# Substitutions in a minibinder against a Cytophagales cell division protein

The surface that the binder covers on this target, a protein involved in cell division from Cytophagales, is made of helices and their adjoining loops. It mixes methionine, leucine and aromatic side chains with charged arginines and glutamates.

Target sequence: MMEKQEVLQLHERLNERFFGASGLRDERALEAALARPLASFGGDELYPGPLEKAAALAESLTKNHPFVEGNMRTAYVLMRLQLLEAGLDLSAGEEERQQLMLALATSRMHYSQLLAWLQQHTKRAP

The starting design, a helical minibinder of 94 residues: ESERSLIAAVVLVYLEILYPEYPRYIERALKNERIRELIDKIVDIAEEIAEKFGKKLSDLSDEEGKEFLREVKEEGFKPYEEEILNILEEERRR

Folding the sequences together gives this model.
């Protein structure tokens, strides 16, 4: 899992290079989003696998809105990096990839829907 | 978040989704100035396309969203596709 400072640097680069105001709107919202995939209850991880962690991270970043701008792009990149760290990458047909993008841009996909999507559309990375 | 910023995010993600045989495209775009320039041009085009719907991108219906993405692919990405693929292919062969 990337640390907060690494996430802030990535966010700044993404917005600098691809238009967008950089900066935090709500630092606690960012900290909560980064902590969510690591949450446990009674000794059990709430998000035990890499797909669960990636879905939780992406949902939390888009819903918590920690940055002034660039929450969707940062959420996508971090989700993919978390998958890649686990040796996975996205694999989907064009229509399914469009569904993911629109869901992230509109914040309409909840955790369980995103997890189901990832379960159907990830593969081992080359 | 400004509308242009959200459109830019969509273009970035769509680029990586359109060319799945070249993973980590966003990281490549962060390092490659020509790809960044092409993305900027595509964002300008996508912004013009989005204005046709007369509402925020986040408010598009599923059908409107599909049409927006179809137009962005055809009007925005297609004119630069050969150049994008050539850059990606050169990086893969390294």
């Amino acid at each position: 899992m990337m640390e907060k400072q690494e996430v802030l640097q990535l966010h700044e680069r993404l917005n600098e290079r691809f238009f967008g105001a950089s900066g935090l709107r709500d630092e606690r919202a960012l900290e909560a989003a980064l902590a969510r995939p690591l949450a446990s209850f009674g000794g059990d991880e709430l998000y035990p696998g890499p797909l669960e962690k990636a879905a939780a991270l992406a949902e939390s970043l888009t819903k918590n809105h920690p940055f002034v701008e660039g929450n969707m792009r940062t959420a996508y990149v971090l989700m993919r990096l978390q998958l890649l760290e686990a040796g996975l990458d996205l694999s989907a047909g064009e229509e399914e990839r469009q569904q993911l993008m629109l869901a992230l841009a509109t914040s309409r996909m909840h955790y369980s829907q995103l997890l189901a999507w990832l379960q159907q559309h990830t593969k081992r990375a080359p | 978040e400004s509308e242009r910023s959200l459109i830019a995010a969509v273009v970035l993600v769509y680029l990586e989704i359109l060319y799945p045989e070249y993973p980590r495209y966003i990281e490549r775009a962060l390092k490659n100035e020509r790809i960044r320039e092409l993305i900027d041009k595509i964002v300008d085009i996508a912004e013009e396309i989005a204005e046709k719907f007369g509402k925020k991108l986040s408010d598009l219906s599923d059908e409107e969203g599909k049409e927006f993405l179809r137009e962005v692919k055809e009007e925005g990405f297609k004119p630069y596709e050969e150049e994008i693929l050539n850059i990606l292919e050169e990086e893969r062969r390294r």

All structures are computed, and every outcome reflects a prediction of interface quality, not a measurement. Each trial alters the working design, the best so far, and is compared with it.

## Trial 1: E1M, A9D and L69M

What happens with aspartate in the first helix and methionines at the N-terminus and in the fourth helix?

Result: The variant ranks lower. D9 forms a salt bridge with target R73, which alanine only packed against. However, M1 gives up glutamate's contacts with target E69 and G70, and M69 loses leucine's contact with target Q98. These losses may outweigh the new charge pair.

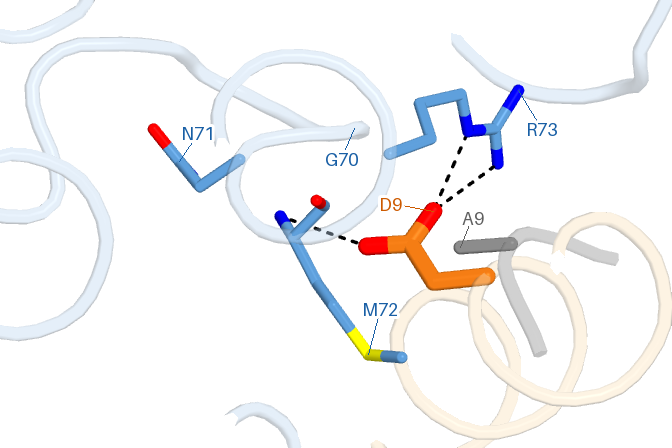
A9D beside target G70, N71, M72 and R73, with the old side chain gray, the new one orange and target residues blue. Only one of the repeated predictions is pictured each time, with dashes for its possible hydrogen bonds; the description keeps to bonds found in a majority of the models.

## Trial 2: V10L and K73H

How do a longer side chain in the first helix and a histidine in the fourth fare?

Result: This is a far poorer predicted binder. L10 reaches target L102 as well as M101, but histidine, shorter and mostly neutral, loses lysine's salt bridge with target E94. Either substitution could be responsible.

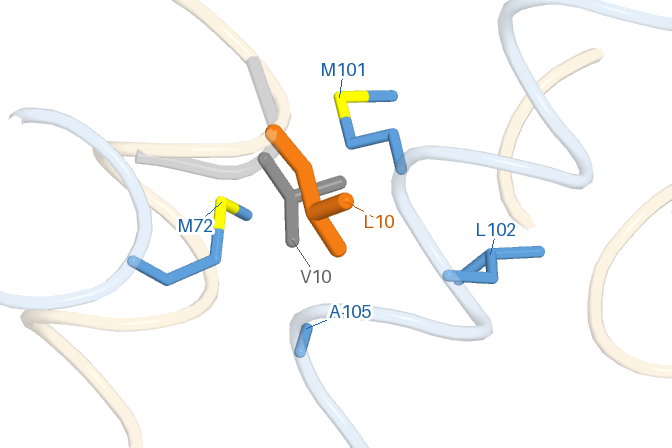
V10L with target M72, M101, L102 and A105.

## Trial 3: E27W and G65Y

What do aromatic rings in the second and fourth helices do?

Result: The predicted effect is negative. Both positions previously made little contact. Now W27 lies against target L10 and R13, and Y65 against target Q98, Q99 and L102. The binder shifts, perhaps to accommodate the rings, and several of its contacts with target E69 disappear.

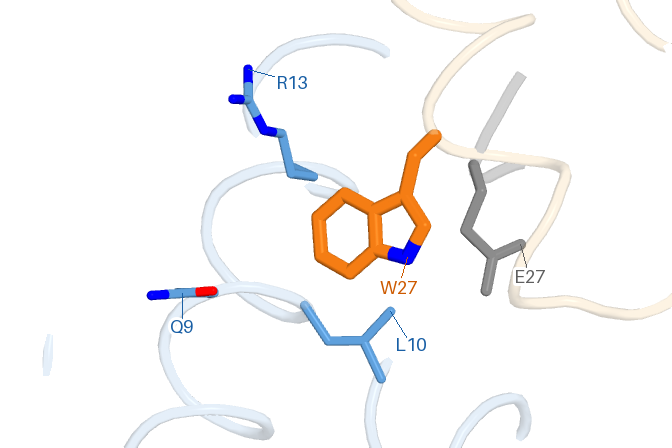
E27W with target Q9, L10 and R13, the old binder superimposed on the new pose.

## Trial 4: L12A, Y14W and R36L

How does the design respond to two size changes in the first helix and one less charge in the third?

Result: It ranks much lower. A12 still meets target F18. W14 stays against target Q98 but loses tyrosine's hydrogen bond to it and its packing with target M101. L36 removes a like-charge pairing with target R17, along with its packing on target R17 and F18. Thinner packing is a plausible cause.

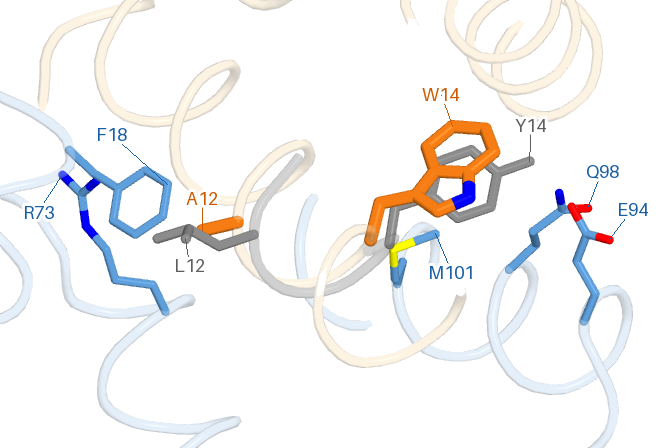
Y14W and L12A with target F18, R73, E94, Q98 and M101.

## Trial 5: S5D

What if the serine between target E69 and R73 becomes acidic?

Result: The substitution is predicted to be very damaging. Aspartate replaces serine's side-chain hydrogen bond to target R73 with a salt bridge, but also puts negative charge beside target E69. Binder E1 and S2 each lose a contact with that glutamate, suggesting that repulsion outweighs attraction here.

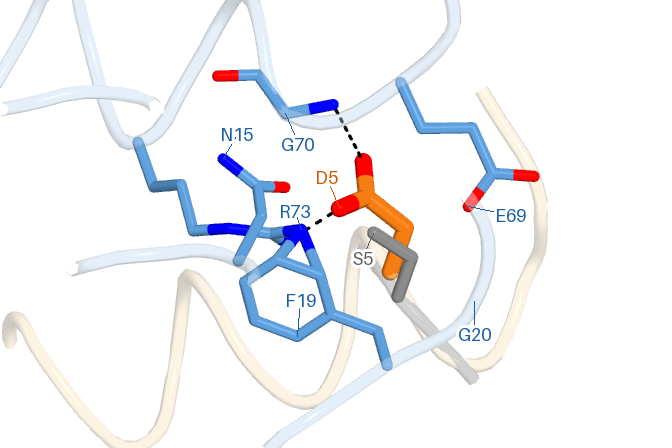
S5D with target N15, F19, G20, E69, G70 and R73.

## Trial 6: L6I, L12K and I39A

What follows from altering three nonpolar interface residues?

Result: The variant is expected to be a much weaker binder, and the model cannot place it reliably. Binder L6 had rested on target A105, and L12 and I39 on target F18. Adding charge and removing bulk around that ring may spoil a hydrophobic patch.

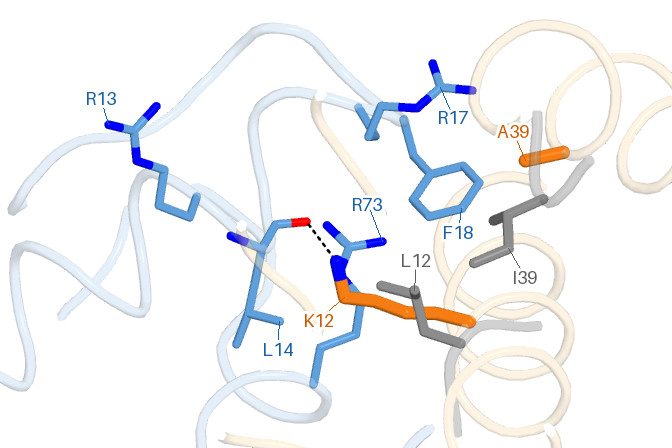
L12K and I39A with target R13, L14, R17, F18 and R73.

## Trial 7: S5L and L30Q

How does it go when one polar site turns nonpolar and another does the reverse?

Result: The design ranks far lower, with an uncertain binding position. Leucine cannot make binder S5's side-chain hydrogen bond to target R73 and may crowd the site. Glutamine may be a poor substitute for binder L30 against target L14, R17 and F18.

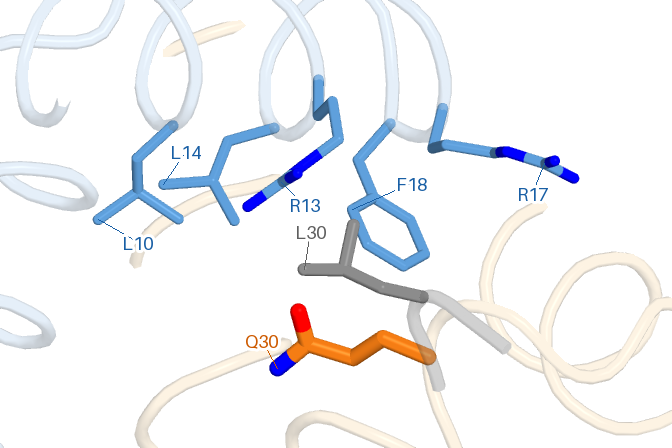
L30Q with target L10, R13, L14, R17 and F18, the variant overlaid on the earlier pose.

## Trial 8: A9S

What does one added hydroxyl in the first helix do?

Result: It gives a better predicted binder. Serine keeps alanine's packing against target R73, adds a hydrogen bond to it and also touches target M72. A small polar group seems to suit this spot, even though binder K66 loses its salt bridge with target E95. A9S enters the working design.

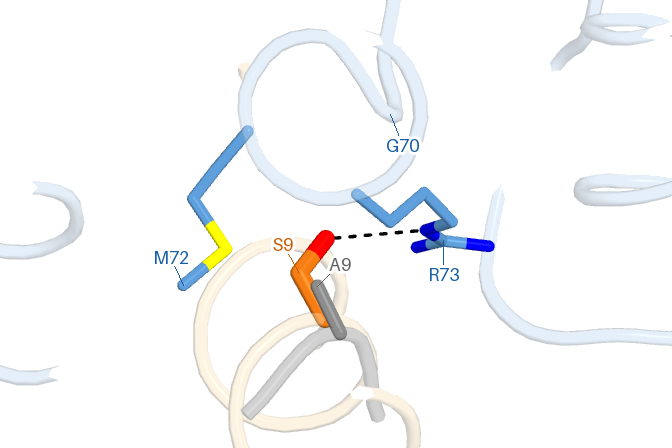
A9S with target G70, M72 and R73.

## Trial 9: I26V

What is the effect of one less carbon in the second helix?

Result: The predicted effect is negative. Position 26 has no consistent target contact in the working design or the variant, so the contacts do not explain the drop.

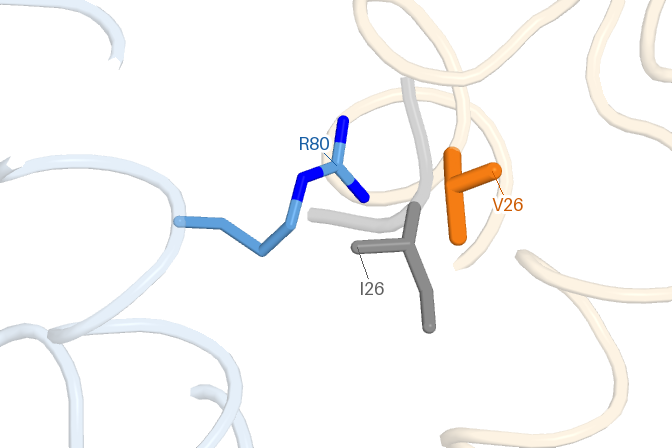
I26V with target R80.

## Trial 10: S5R, L6I and E33H

How do arginine and isoleucine in the first helix combine with histidine in the third?

Result: They are predicted to be highly damaging, and no reliable arrangement emerges. Arginine would put bulk and positive charge where binder S5 bonded to target R73. Isoleucine could also disturb binder L6's fit against target A105, while binder E33 had no regular contact to lose.

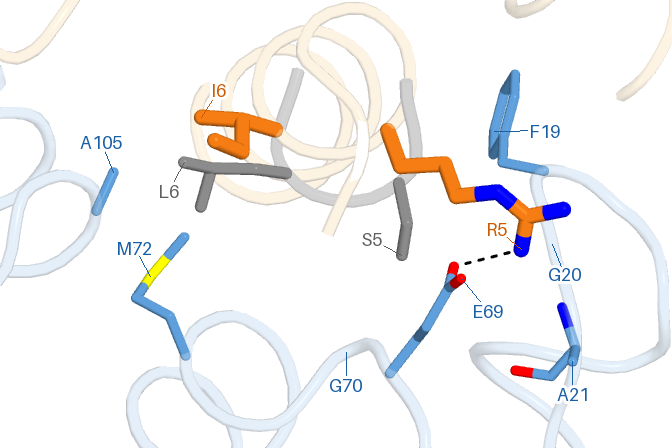
S5R and L6I with target F19, G20, A21, E69, G70, M72 and A105.

## Trial 11: K31R and D62E

What do two charge-preserving substitutions do?

Result: The pair is predicted to be tolerated, ranking about level, and is not kept. R31 comes near the like charge of target R13, and E62 loses aspartate's salt bridge with target R108. That bridge appears dispensable here.

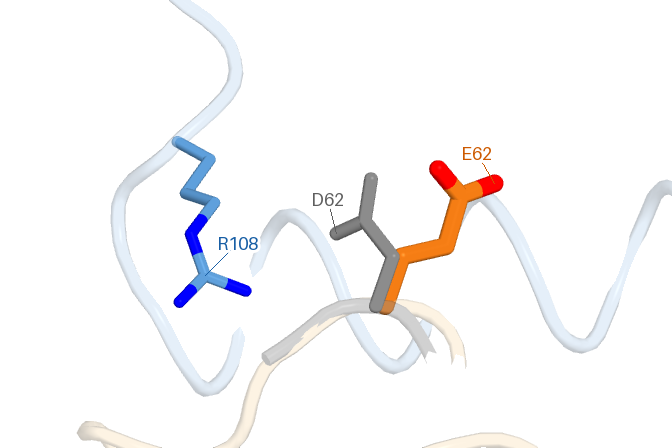
D62E with target R108.

## Trial 12: K73Y

What happens when tyrosine replaces lysine in the fourth helix?

Result: The variant is expected to be a weaker binder. Lysine paired with target E94, whereas tyrosine makes no lasting contact. Although binder K66 regains its bridge to target E95, this lone substitution suggests that a positive charge facing target E94 matters.

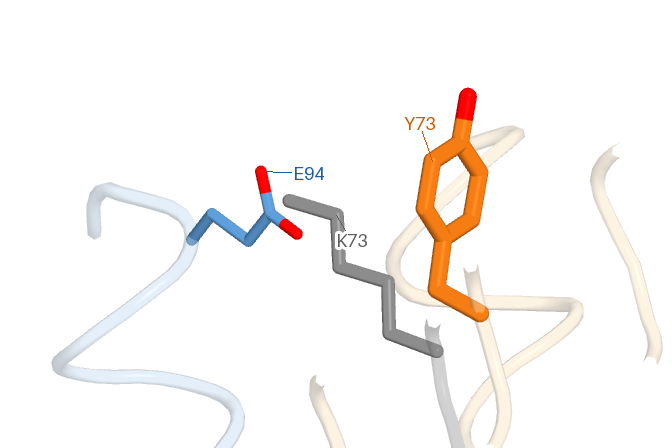
K73Y with target E94.

## Trial 13: S5G, G65L and K66Q

How does glycine in the first helix fare alongside two substitutions in the fourth?

Result: The combination ranks higher. G5 drops serine's side-chain contacts but keeps the backbone hydrogen bond to target R73. L65 packs against target L102, which glycine only grazed, and Q66, like the lysine, makes little contact. Extra room at 5 or hydrophobic packing at 65 could explain the gain. All three are carried forward.

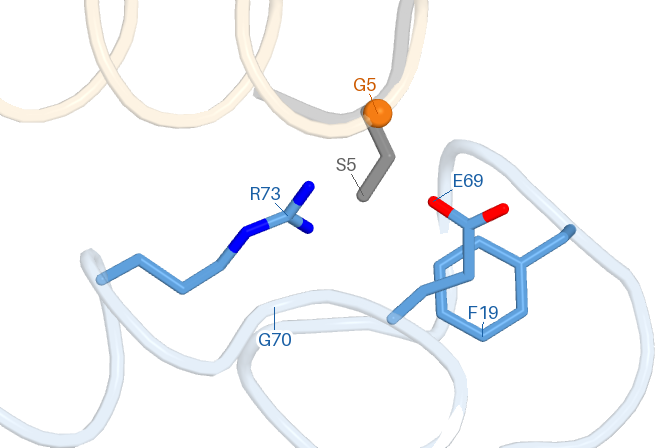
S5G with target F19, E69, G70 and R73.

## Trial 14: L18V, Y25F and L30F

What comes of three hydrophobic substitutions across the first two helices?

Result: This is a poorer predicted binder. Positions 18 and 25 make little or no target contact before or after. F30 meets target F18, where leucine had only brushed target L14, but binder L12 loses target F18 and binder Y14 loses target M101. The new ring may displace useful packing.

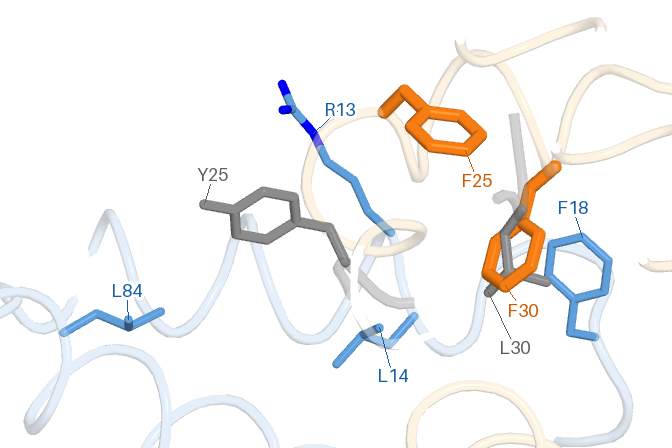
L30F and Y25F with target R13, L14, F18 and L84.

## Trial 15: A8W and L60D

What do tryptophan in the first helix and aspartate in a loop bring?

Result: The predicted effect is strongly negative. W8 reaches target F18 and F19, where alanine hardly touched the target, and D60 keeps the backbone hydrogen bond to target R108. These contacts leave the decline unexplained, though losing the leucine might unsettle the binder's own core.

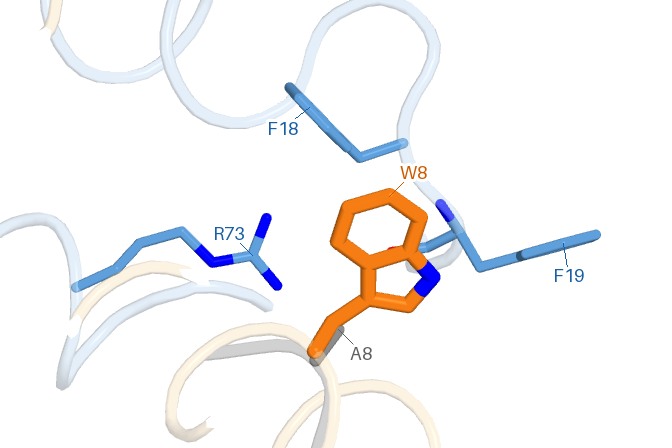
A8W with target F18, F19 and R73.

## Trial 16: I35M and D40S

How does the design take methionine and serine in the third helix?

Result: The pair is predicted to be advantageous and joins the working design. Position 35 has no steady target contact either way, and S40 gives up aspartate's salt bridge with target R17. Binder R36 moves from packing on target R17 to F18, and binder I39 gains target F19. A closer fit to these rings may be the benefit.

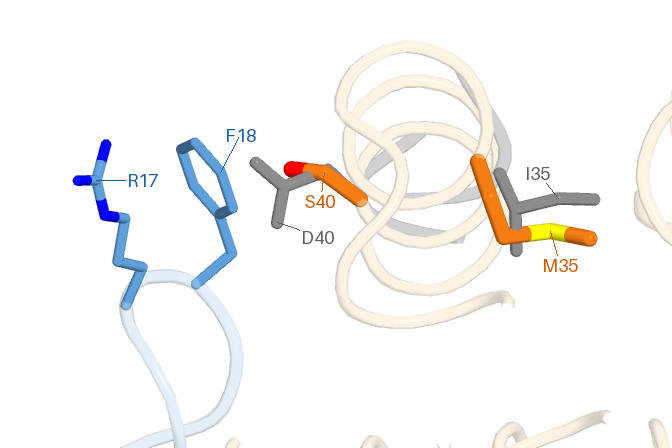
D40S and I35M with target R17 and F18.

## Trial 17: S9K, E27D and K73H

What happens when three polar contact residues change together?

Result: The variant ranks far lower and cannot be positioned with confidence. Lysine would place a long, positive side chain where binder S9 bonded to target R73. The other substitutions put salt bridges with target R13 and E94 at risk, so the blame cannot be divided.

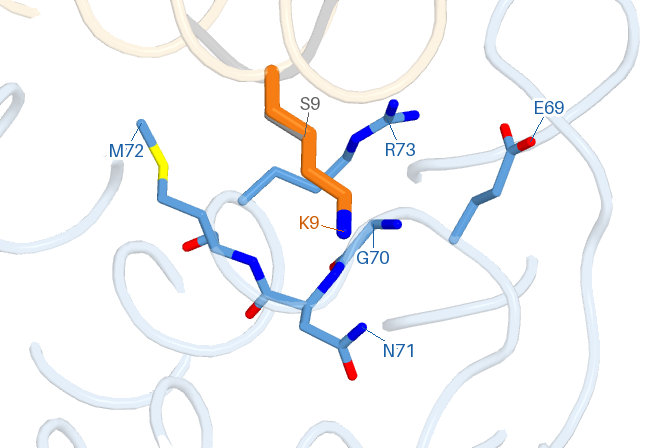
S9K with target E69, G70, N71, M72 and R73, the variant overlaid on the earlier pose.

## Trial 18: Q66N

What does a shorter amide in the fourth helix do?

Result: The predicted effect is roughly neutral, and glutamine stays. It only skims target Q98 and L102, while asparagine hydrogen-bonds to target Q99. Binder E1 loses its bond to target N71, which may offset that gain.

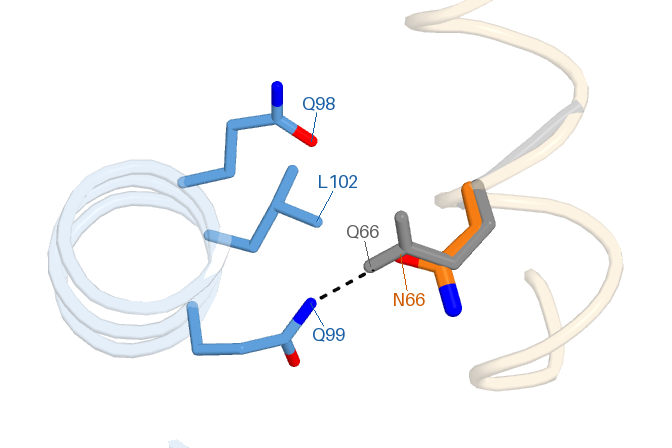
Q66N with target Q98, Q99 and L102.

## The final design

The best design overall comes from trial 16 and carries S5G, A9S, I35M, D40S, G65L and K66Q. It ranks far higher than the start, and its interface is predicted with confidence.

Final sequence: ESERGLIASVVLVYLEILYPEYPRYIERALKNERMRELISKIVDIAEEIAEKFGKKLSDLSDEELQEFLREVKEEGFKPYEEEILNILEEERRR

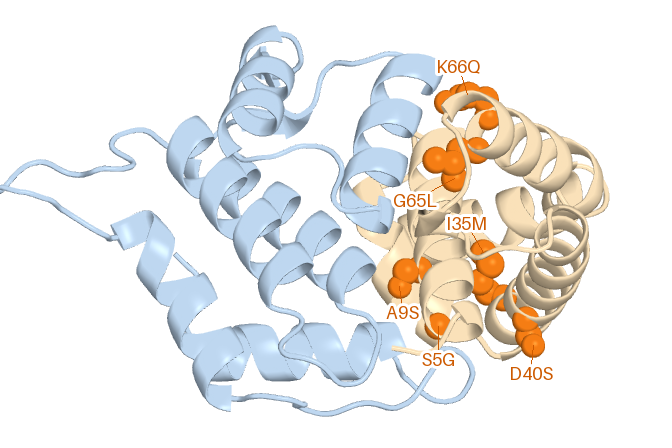
The final complex, with the target pale blue, the binder pale orange and side chains that differ from the start as orange spheres.

## What this target wants from a binder

The predictions favor a first helix with small, uncharged residues facing target R73: glycine or serine at binder position 5, and serine at 9. Further along, binder Y14 hydrogen-bonds to target Q98, and binder E16 engages target Y76 and R80.

Nonpolar side chains carry much of the modelled interface. Binder V10, V13, Y14, I17 and L69 surround target M101, binder L65 and L69 cover target L102, and binder L12, L30 and I39 meet target F19. At the edge, the predictions favor lysine at binder position 73, opposite target E94.

They disfavor aspartate at binder position 5, tyrosine at 73 and valine at 26. Large side chains at 5 or 9 and extra aromatic bulk also look risky, though those were tested only in combinations. A new salt bridge or added packing is no assurance of a higher rank, and the predictions favor additions that preserve the fit around them.